# Antibody variants against a Pseudomonas YcgL domain-containing protein

The target was a YcgL domain-containing protein from Pseudomonas: MYTYHIEYRFNKEPRTYLLELKAPQLAEHEAAMHLLELHLGDAENSLVMPTADSTPEQILEHAERVGLTDIRVVSRSN

The starting antibody Fv, numbered sequentially along each chain, was: VH: QVQLVQSGAEVKKPGASVKVSCKAFGYTFTSSVLHWVRQAPGQGLEWVGWIHPKIGITRYAQKFQGRVTMTRDTSISTAYMELSRLRSDDTAVYYCARPSPRSHVTLDSWGQGTMVTVSS VL: DIQMTQSPSSVSASVGDRVTIACQASQYIRDYLNWYQQRPGKAPQLLIYAASSLQSGVPSRFSGSGSGTDFTLTINSLQPEDFATYYCQQFAELPLTFGGGTKLEIK

This is the structural model for those sequences.
Amino acid sequence: MYTYHIEYRFNKEPRTYLLELKAPQLAEHEAAMHLLELHLGDAENSLVMPTADSTPEQILEHAERVGLTDIRVVSRSN
Amino acid sequence: QVQLVQSGAEVKKPGASVKVSCKAFGYTFTSSVLHWVRQAPGQGLEWVGWIHPKIGITRYAQKFQGRVTMTRDTSISTAYMELSRLRSDDTAVYYCARPSPRSHVTLDSWGQGTMVTVSS
Amino acid sequence: DIQMTQSPSSVSASVGDRVTIACQASQYIRDYLNWYQQRPGKAPQLLIYAASSLQSGVPSRFSGSGSGTDFTLTINSLQPEDFATYYCQQFAELPLTFGGGTKLEIK
């Protein structure tokens, strides 16, 4: 298991999120997907999640539209 | 205001199981993980694990893996921690705790604690 | 697992004193460290998050410093309500681990 810290802002307020994954790397758009699931989880009837065909850019733009900005993945090797 | 209200004290014999409840008030129960932390009498704090109430995903400290089960009932905003095959060194106050919105591993709201005593 | 070592295990001090409590991590944890206060018979309460950030509602006489492996909690001008046990906690990785605690006794 690999530990990641996702540092970000939600509606301009700084936040962190600790995540454990088997994957040895985590891209920013993948981190954005985890944050979208975290912040929009109860809104599934009105949930606007990126589609499976979304590009990394489209995912990050979607995250920004719902208030998720300044997404940074921090690993222990940093 | 966030409030976590836990079930009452329990006395158990070695080999038994205990199930502690934690009812959440003042926030959307499914929007944040809920932690369990224990404290043996006169000792420090020990993290047991956490549950994400929306999806039921859990993570346990290795020493409790195989003996602890964390569950929830979202319809009543209540989390549960069950510890099985109890031994005397499981005697502790068990706390549920909610993280701040700022960091899901920074515990800013705590239940009042549930004393679990394991004695023969 | 990351082991957290606190020192001293206890300290006696007078009202008005400056008290310093140390916490050392067994591995590099950046600033992923919290401080809690636990009064007798009560649940812990968050004081400091991310090594140096003061939790809302906590008096400014509390401060935290450090990064990497060595961290300090400082109480300036100790008050009677500050007698309690203080715990550091790392959140660099799971399991979350706590220091053994420092019991502050007011003379």
């Amino acid at each position: 298991m690999y530990t990641y810290h996702i540092e970000y802002r939600f509606n301009k307020e700084p936040r962190t999120y600790l995540l454990e994954l088997k994957a040895p790397q985590l891209a920013e758009h993948e981190a954005a997907m985890h944050l979208l699931e975290l912040h929009l989880g109860d809104a599934e009837n009105s949930l606007v999640m990126p589609t499976a065909d979304s590009t990394p850019e489209q995912i990050l733009e979607h995250a920004e539209r719902v208030g998720l900005t300044d997404i940074r993945v921090v690993s222990r090797s940093n | 205001q966030v409030q976590l209200v836990q079930s009452g004290a329990e006395v158990k014999k070695p080999g038994a199981s205990v199930k502690v409840s934690c009812k959440a008030f003042g926030y959307t129960f499914t929007s944040s993980v809920l932690h369990w932390v224990r404290q043996a009498p006169g000792q420090g704090l020990e993290w047991v694990g956490w549950i994400h109430p929306k999806i039921g995903i859990t993570r346990y400290a290795q020493k409790f893996q195989g003996r602890v089960t964390m569950t929830r009932d979202t319809s009543i905003s209540t989390a549960y921690m069950e510890l099985s095959r109890l031994r005397s060194d499981d005697t502790a106050v068990y706390y549920c705790a909610r993280p701040s919105p700022r960091s899901h591993v920074t515990l800013d709201s705590w239940g009042q604690g549930t004393m679990v005593t394991v004695s023969s | 697992d990351i082991q957290m070592t606190q020192s001293p295990s206890s300290v006696s001090a007078s009202v008005g004193d400056r008290v310093t409590i140390a916490c050392q991590a067994s591995q590099y944890i950046r600033d992923y460290l919290n401080w809690y206060q636990q009064r007798p018979g009560k649940a812990p309460q968050l004081l400091i998050y991310a090594a140096s950030s003061l939790q809302s509602g906590v008096p400014s006489r509390f401060s935290g410093s450090g990064s990497g492996t060595d961290f300090t909690l400082t109480i300036n001008s100790l008050q009677p309500e500050d007698f309690a046990t203080y715990y550091c906690q790392q959140f660099a990785e799971l399991p979350l681990t706590f220091g053994g605690g420092t019991k502050l006794e007011i003379k």

All structures and binding outcomes here were predicted by computer, not measured.

## 1. Light-chain Gln27→Glu

Light-chain Gln27, in CDR-L1, hydrogen-bonded to Arg76 in a target loop. The Gln27→Glu variant was predicted to be a stronger binder than the starting design and became the running best. Glu27 formed a salt bridge with the same arginine, so charge pairing probably supplied the gain.

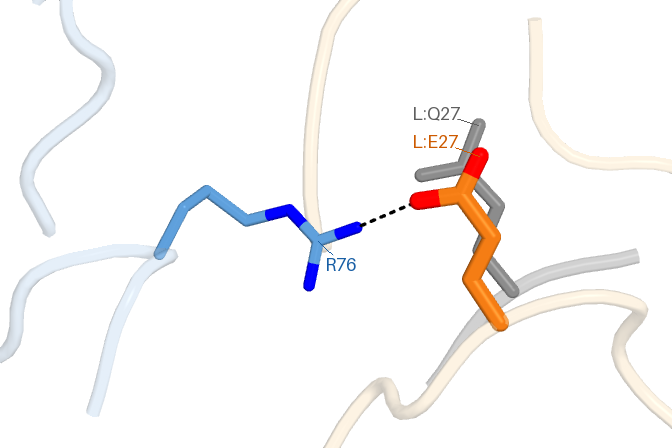
Light-chain Gln27→Glu beside target Arg76, with the old side chain gray, the new one orange and target residues blue. Each close-up shows one of several predicted models, with close polar atoms joined by dashes; the text follows the consensus of the predictions, so the two can differ.

## 2. Light-chain Glu93→Leu

Light-chain Glu93, in CDR-L3, also formed a salt bridge with target Arg76. The Glu93→Leu variant's affinity was estimated to be lower than that of the running best, so Glu93 stayed. Leucine lay against target Thr3 and Arg76, while light-chain Arg30 and Ala92 lost contact with target Val74 and Arg76, respectively. Nonpolar contact apparently could not replace the charge pair.

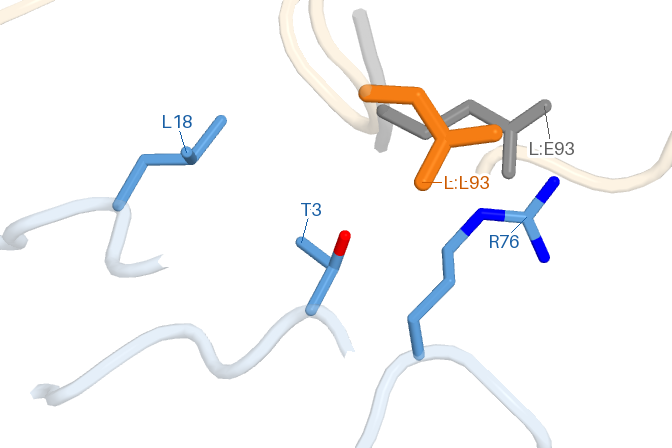
Light-chain Glu93→Leu with target Thr3, Leu18 and Arg76.

## 3. Heavy-chain Arg102→Lys + light-chain Leu94→Asn

Heavy-chain Arg102, in CDR-H3, shared a backbone-to-backbone hydrogen bond with target Thr16. Light-chain Leu94, in CDR-L3, rested against target Leu18 and Glu20. Much weaker binding was computed for the pair, and neither mutation was kept. No reliable bound structure emerged. Placing polar asparagine beside a target leucine may have cost hydrophobic contact, but neither mutation was tested alone.

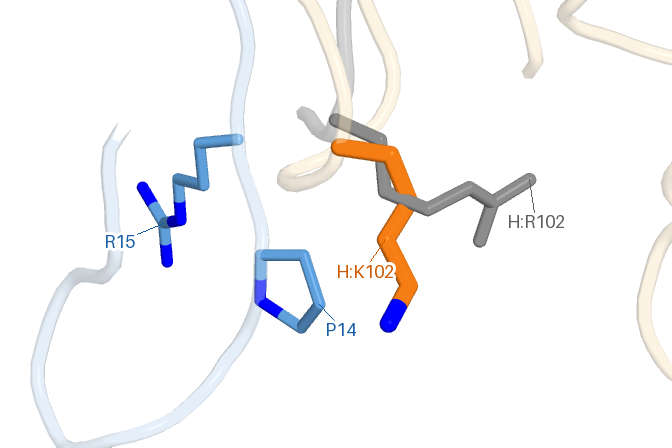
Heavy-chain Arg102→Lys with target Pro14 and Arg15.

## 4. Light-chain Tyr32→Ser

Light-chain Tyr32, in CDR-L1, lay against target His5 and hydrogen-bonded to target Glu7. With Tyr32→Ser, the binder was expected to bind far less tightly, and tyrosine was retained. The complex could not be modelled with confidence. Serine has a hydroxyl too, but presumably lacked the ring surface and reach to engage both strand residues.

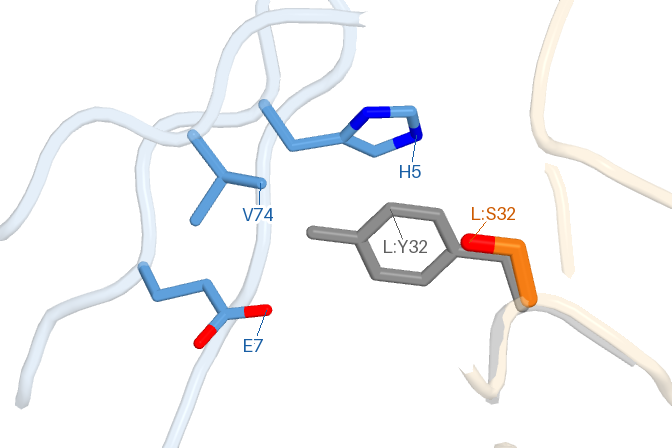
Light-chain Tyr32→Ser, laid onto the earlier design's pose, with target His5, Glu7 and Val74.

## 5. Heavy-chain His104→Phe

Heavy-chain His104, in CDR-H3, touched target Tyr17 and Leu18 and hydrogen-bonded to the Leu18 backbone. In the His104→Phe variant, the predicted interaction was greatly weakened, and the running best stood. The variant's placement was uncertain. A phenylalanine side chain cannot make that hydrogen bond, and its larger ring may also have fitted poorly.

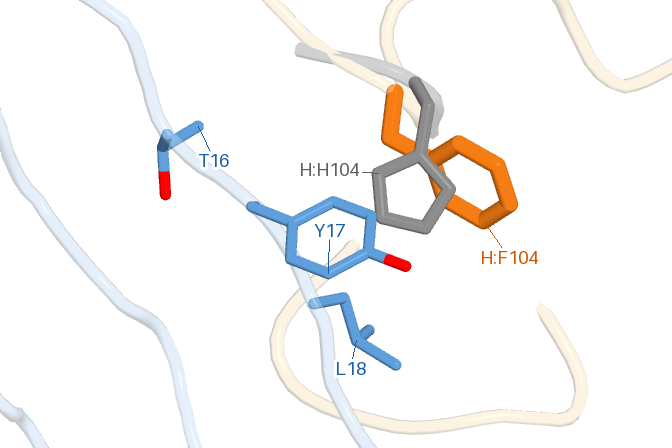
Heavy-chain His104→Phe, laid onto the earlier design's pose, with target Thr16, Tyr17 and Leu18.

## 6. Heavy-chain Val105→Asp

Heavy-chain Val105, in CDR-H3, sat against target Leu18. In predicted binding, Val105→Asp versus the running best gave a large advantage to the running best, which was retained. Aspartate still touched Leu18, but heavy-chain His104 lost its hydrogen bond and packing there and met target Leu38. Light-chain Arg30 left target Val74, while light-chain Glu93 added contact with target Arg76. A charge beside hydrophobic Leu18 probably unsettled the antibody loop.

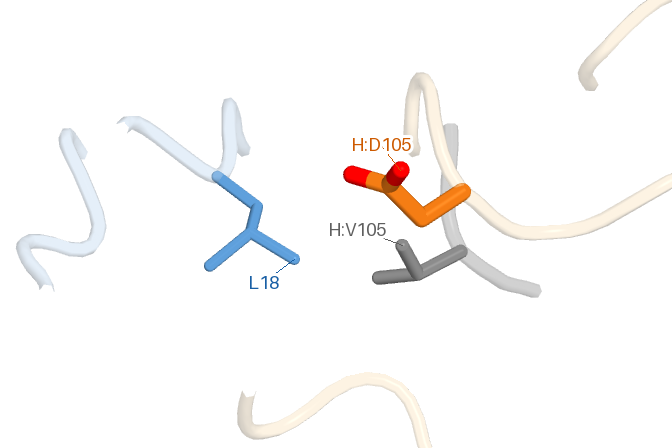
Heavy-chain Val105→Asp with target Leu18.

## 7. Heavy-chain Arg102→Tyr + light-chain Phe91→Tyr

Heavy-chain Arg102 paired its backbone with that of target Thr16. Light-chain Phe91, in CDR-L3, lay against target His5 and bonded to it through its own backbone. This variant was predicted to be a stronger binder than the running best, and both mutations were carried forward.

Heavy-chain Tyr102 kept the backbone bond and spread across target Pro14, Arg15 and Thr16, while heavy-chain Ser103 gained packing and a hydrogen bond with Thr16. Light-chain Tyr91 retained only its backbone bond. The broader CDR-H3 contact was a plausible cause, although the mutations' contributions were not separated.

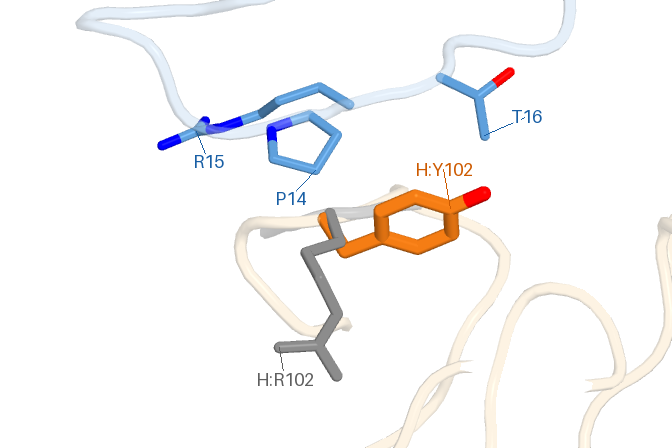
Heavy-chain Arg102→Tyr with target Pro14, Arg15 and Thr16.

## 8. Heavy-chain Tyr102→Phe + light-chain Tyr32→Arg

Heavy-chain Tyr102 covered target Pro14 through Thr16, and light-chain Tyr32 engaged target His5 and Glu7. This variant's affinity was estimated to be far lower than that of the running best, and it was dropped. No dependable binding arrangement was found. Since phenylalanine preserved the ring at 102, losing Tyr32 seemed the likelier cause, in line with variant 4.

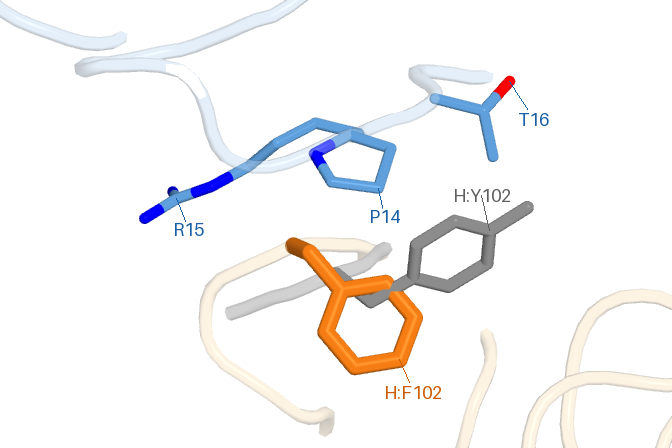
Heavy-chain Tyr102→Phe, laid onto the earlier design's pose, with target Pro14, Arg15 and Thr16.

## 9. Heavy-chain His104→Asn + light-chain Glu27→Gln

Heavy-chain His104 contacted target Tyr17 and Leu18, and light-chain Glu27 formed a salt bridge with target Arg76. Tighter binding was computed for this pair, which became the running best.

Heavy-chain Asn104 preserved histidine's contacts, including the bond to the Leu18 backbone, and light-chain Gln27 returned to a hydrogen bond with Arg76. Heavy-chain Val105 gained contact with target Leu18, while heavy-chain Ser103 lost its bond to target Thr16. Because glutamate had been favored in variant 1, a better fit of the compact asparagine seemed the likelier explanation, though it was not tested alone.

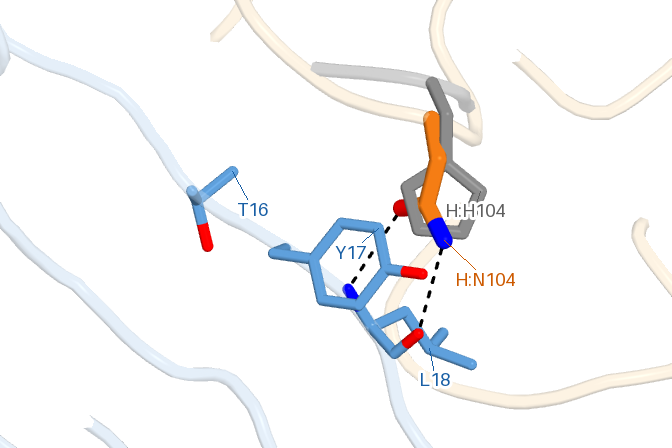
Heavy-chain His104→Asn with target Thr16, Tyr17 and Leu18.

## 10. Heavy-chain Tyr102→His

Heavy-chain Tyr102 lay across target Pro14, Arg15 and Thr16. With Tyr102→His, the binder was expected to bind about as tightly, and tyrosine stayed. Histidine kept the backbone bond to Thr16 without the packing. Light-chain Arg30 gained contact with target Val74, and light-chain Ala92 lost its bond to target His5. The tie suggested that tyrosine's broad contact was not essential, a caution against crediting it alone for variant 7.

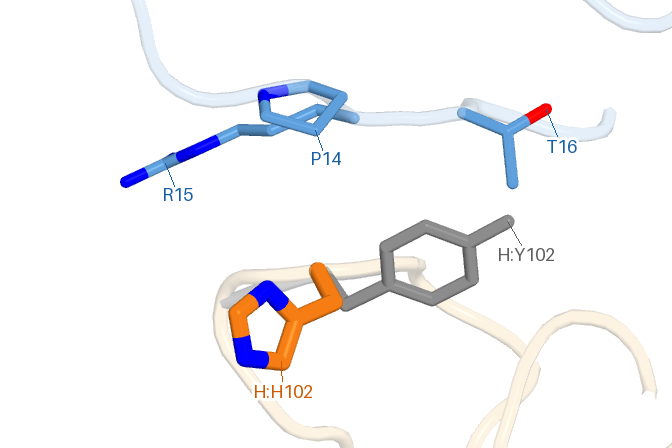
Heavy-chain Tyr102→His with target Pro14, Arg15 and Thr16.

## 11. Heavy-chain Tyr102→Gly + heavy-chain Asn104→His

Together, heavy-chain Tyr102 and Asn104 contacted the target strand from Pro14 to Leu18. In this variant, the predicted interaction was greatly weakened, and both mutations were discarded. Its contacts could not be assigned reliably. Histidine at 104 had been tolerated earlier, so suspicion fell on glycine, whose flexibility may have loosened the backbone pairing with target Thr16.

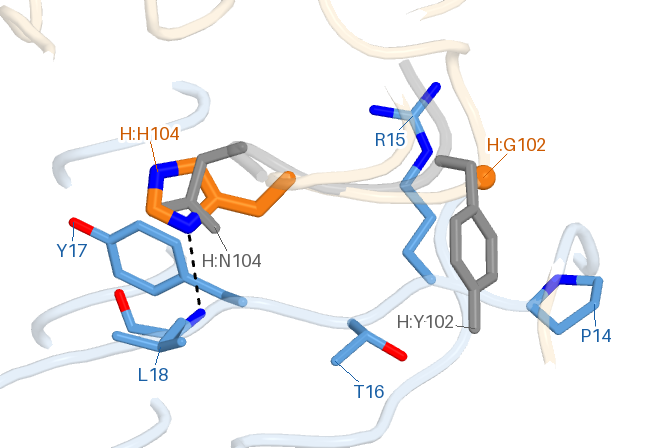
Heavy-chain Tyr102→Gly + Asn104→His with target Pro14 through Leu18.

## 12. Light-chain Gln27→Arg + light-chain Tyr32→His

Light-chain Gln27 hydrogen-bonded to target Arg76, and light-chain Tyr32 met target His5 and Glu7. The predicted binding comparison strongly favored the running best, which stayed in place. The variant had no convincing docked position. Arginine may have repelled Arg76, and histidine may have fallen short of Glu7. Either or both could have contributed.

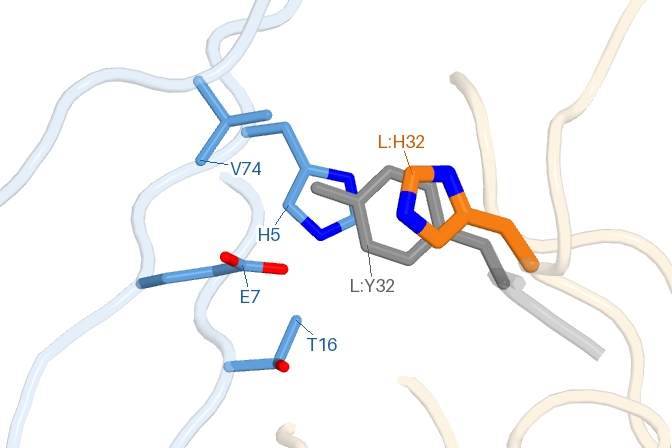
Light-chain Tyr32→His with target His5, Glu7, Thr16 and Val74.

## 13. Heavy-chain Asn104→Arg + light-chain Tyr28→His

Heavy-chain Asn104 engaged target Tyr17 and Leu18, while light-chain Tyr28, in CDR-L1, bonded through its backbone to target Arg76. This variant was predicted to be a much weaker binder than the running best and was set aside. Its bound structure was uncertain. A backbone bond can survive a side-chain change, so the long, charged arginine at 104 was the more plausible, though unproven, cause.

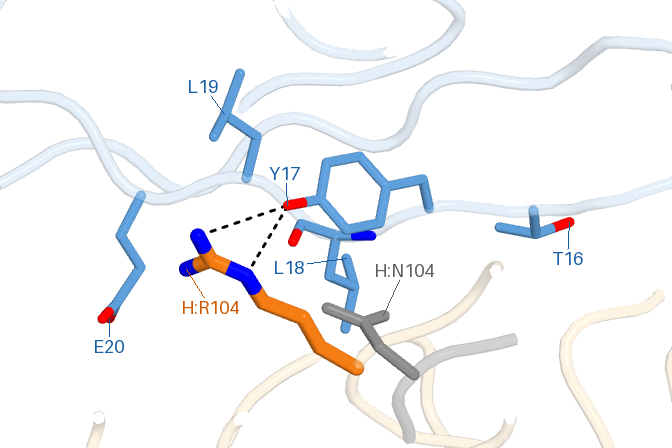
Heavy-chain Asn104→Arg with target Thr16 through Glu20.

## 14. Light-chain Gln27→Trp + light-chain Tyr28→Trp

Light-chain Gln27 and Tyr28 both hydrogen-bonded to target Arg76. This variant's affinity was estimated to be close to that of the running best, and it was not adopted. Trp27 only grazed Arg76, while Trp28 maintained the backbone bond. Neither original side chain therefore appeared essential.

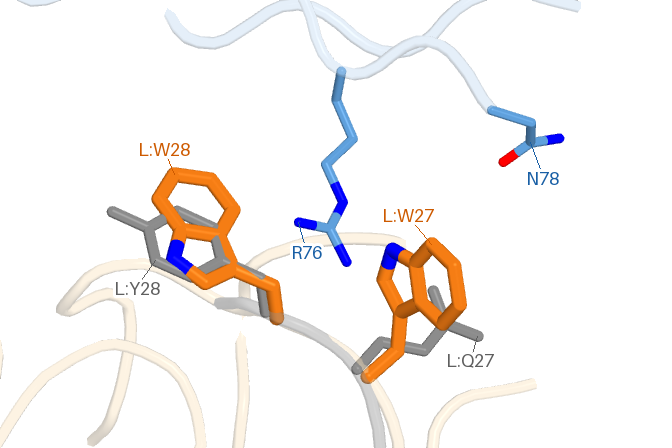
Light-chain Gln27→Trp + Tyr28→Trp with target Arg76 and Asn78.

## 15. Light-chain Tyr91→Trp

Light-chain Tyr91 bonded through its backbone to target His5. Essentially unaltered binding was computed for Tyr91→Trp, so tyrosine remained. Tryptophan kept the bond and pressed against target His5 and Thr16. Heavy-chain Tyr102 gained a hydrogen bond to target Thr16, and light-chain Arg30 touched target Val74. These added contacts did not explain the tie.

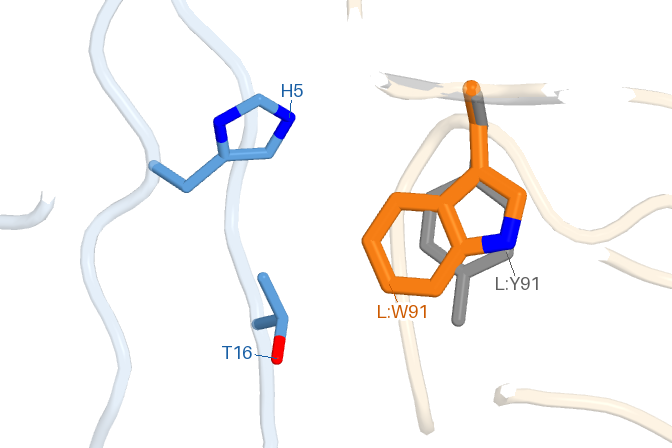
Light-chain Tyr91→Trp with target His5 and Thr16.

## The overall best and what the predictions favored

Variant 9 ranked best and was predicted to bind far more strongly than the start, with a confidently modelled interface. It differed from the start by heavy-chain Arg102→Tyr + heavy-chain His104→Asn + light-chain Phe91→Tyr.

Its sequence was: VH: QVQLVQSGAEVKKPGASVKVSCKAFGYTFTSSVLHWVRQAPGQGLEWVGWIHPKIGITRYAQKFQGRVTMTRDTSISTAYMELSRLRSDDTAVYYCARPSPYSNVTLDSWGQGTMVTVSS VL: DIQMTQSPSSVSASVGDRVTIACQASQYIRDYLNWYQQRPGKAPQLLIYAASSLQSGVPSRFSGSGSGTDFTLTINSLQPEDFATYYCQQYAELPLTFGGGTKLEIK

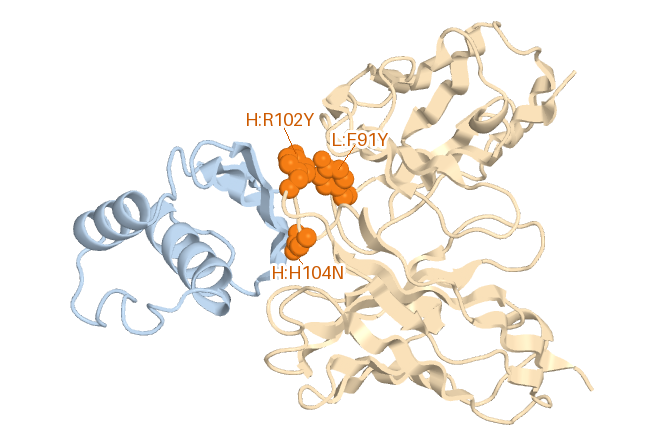
The final complex, with the target pale blue, the binder pale orange and side chains that differ from the start as orange spheres.

The predictions favored a CDR-H3 that hydrogen-bonded along the target strand from Pro14 to Leu18. Tyrosine or histidine suited heavy-chain 102, and a compact hydrogen-bonding side chain, asparagine in the best design, suited heavy-chain 104. Target Leu18 was best met by nonpolar heavy-chain Val105 and light-chain Leu94. The nearby salt bridge between heavy-chain Arg59 and target Glu20 went untested.

On the light chain, the predictions favored Tyr32 against target His5 and Glu7, and acidic Glu93 against target Arg76. Light-chain 27 and 28 were more permissive, with glutamate helping at 27 when tried alone, and light-chain 91 accepted different aromatic rings.

The clearest changes to avoid were serine at light-chain 32, leucine at light-chain 93, phenylalanine at heavy-chain 104 and aspartate at heavy-chain 105. Paired mutations also cast doubt on other replacements of light-chain Tyr32, glycine at heavy-chain 102, asparagine at light-chain 94, and arginine at heavy-chain 104 or light-chain 27.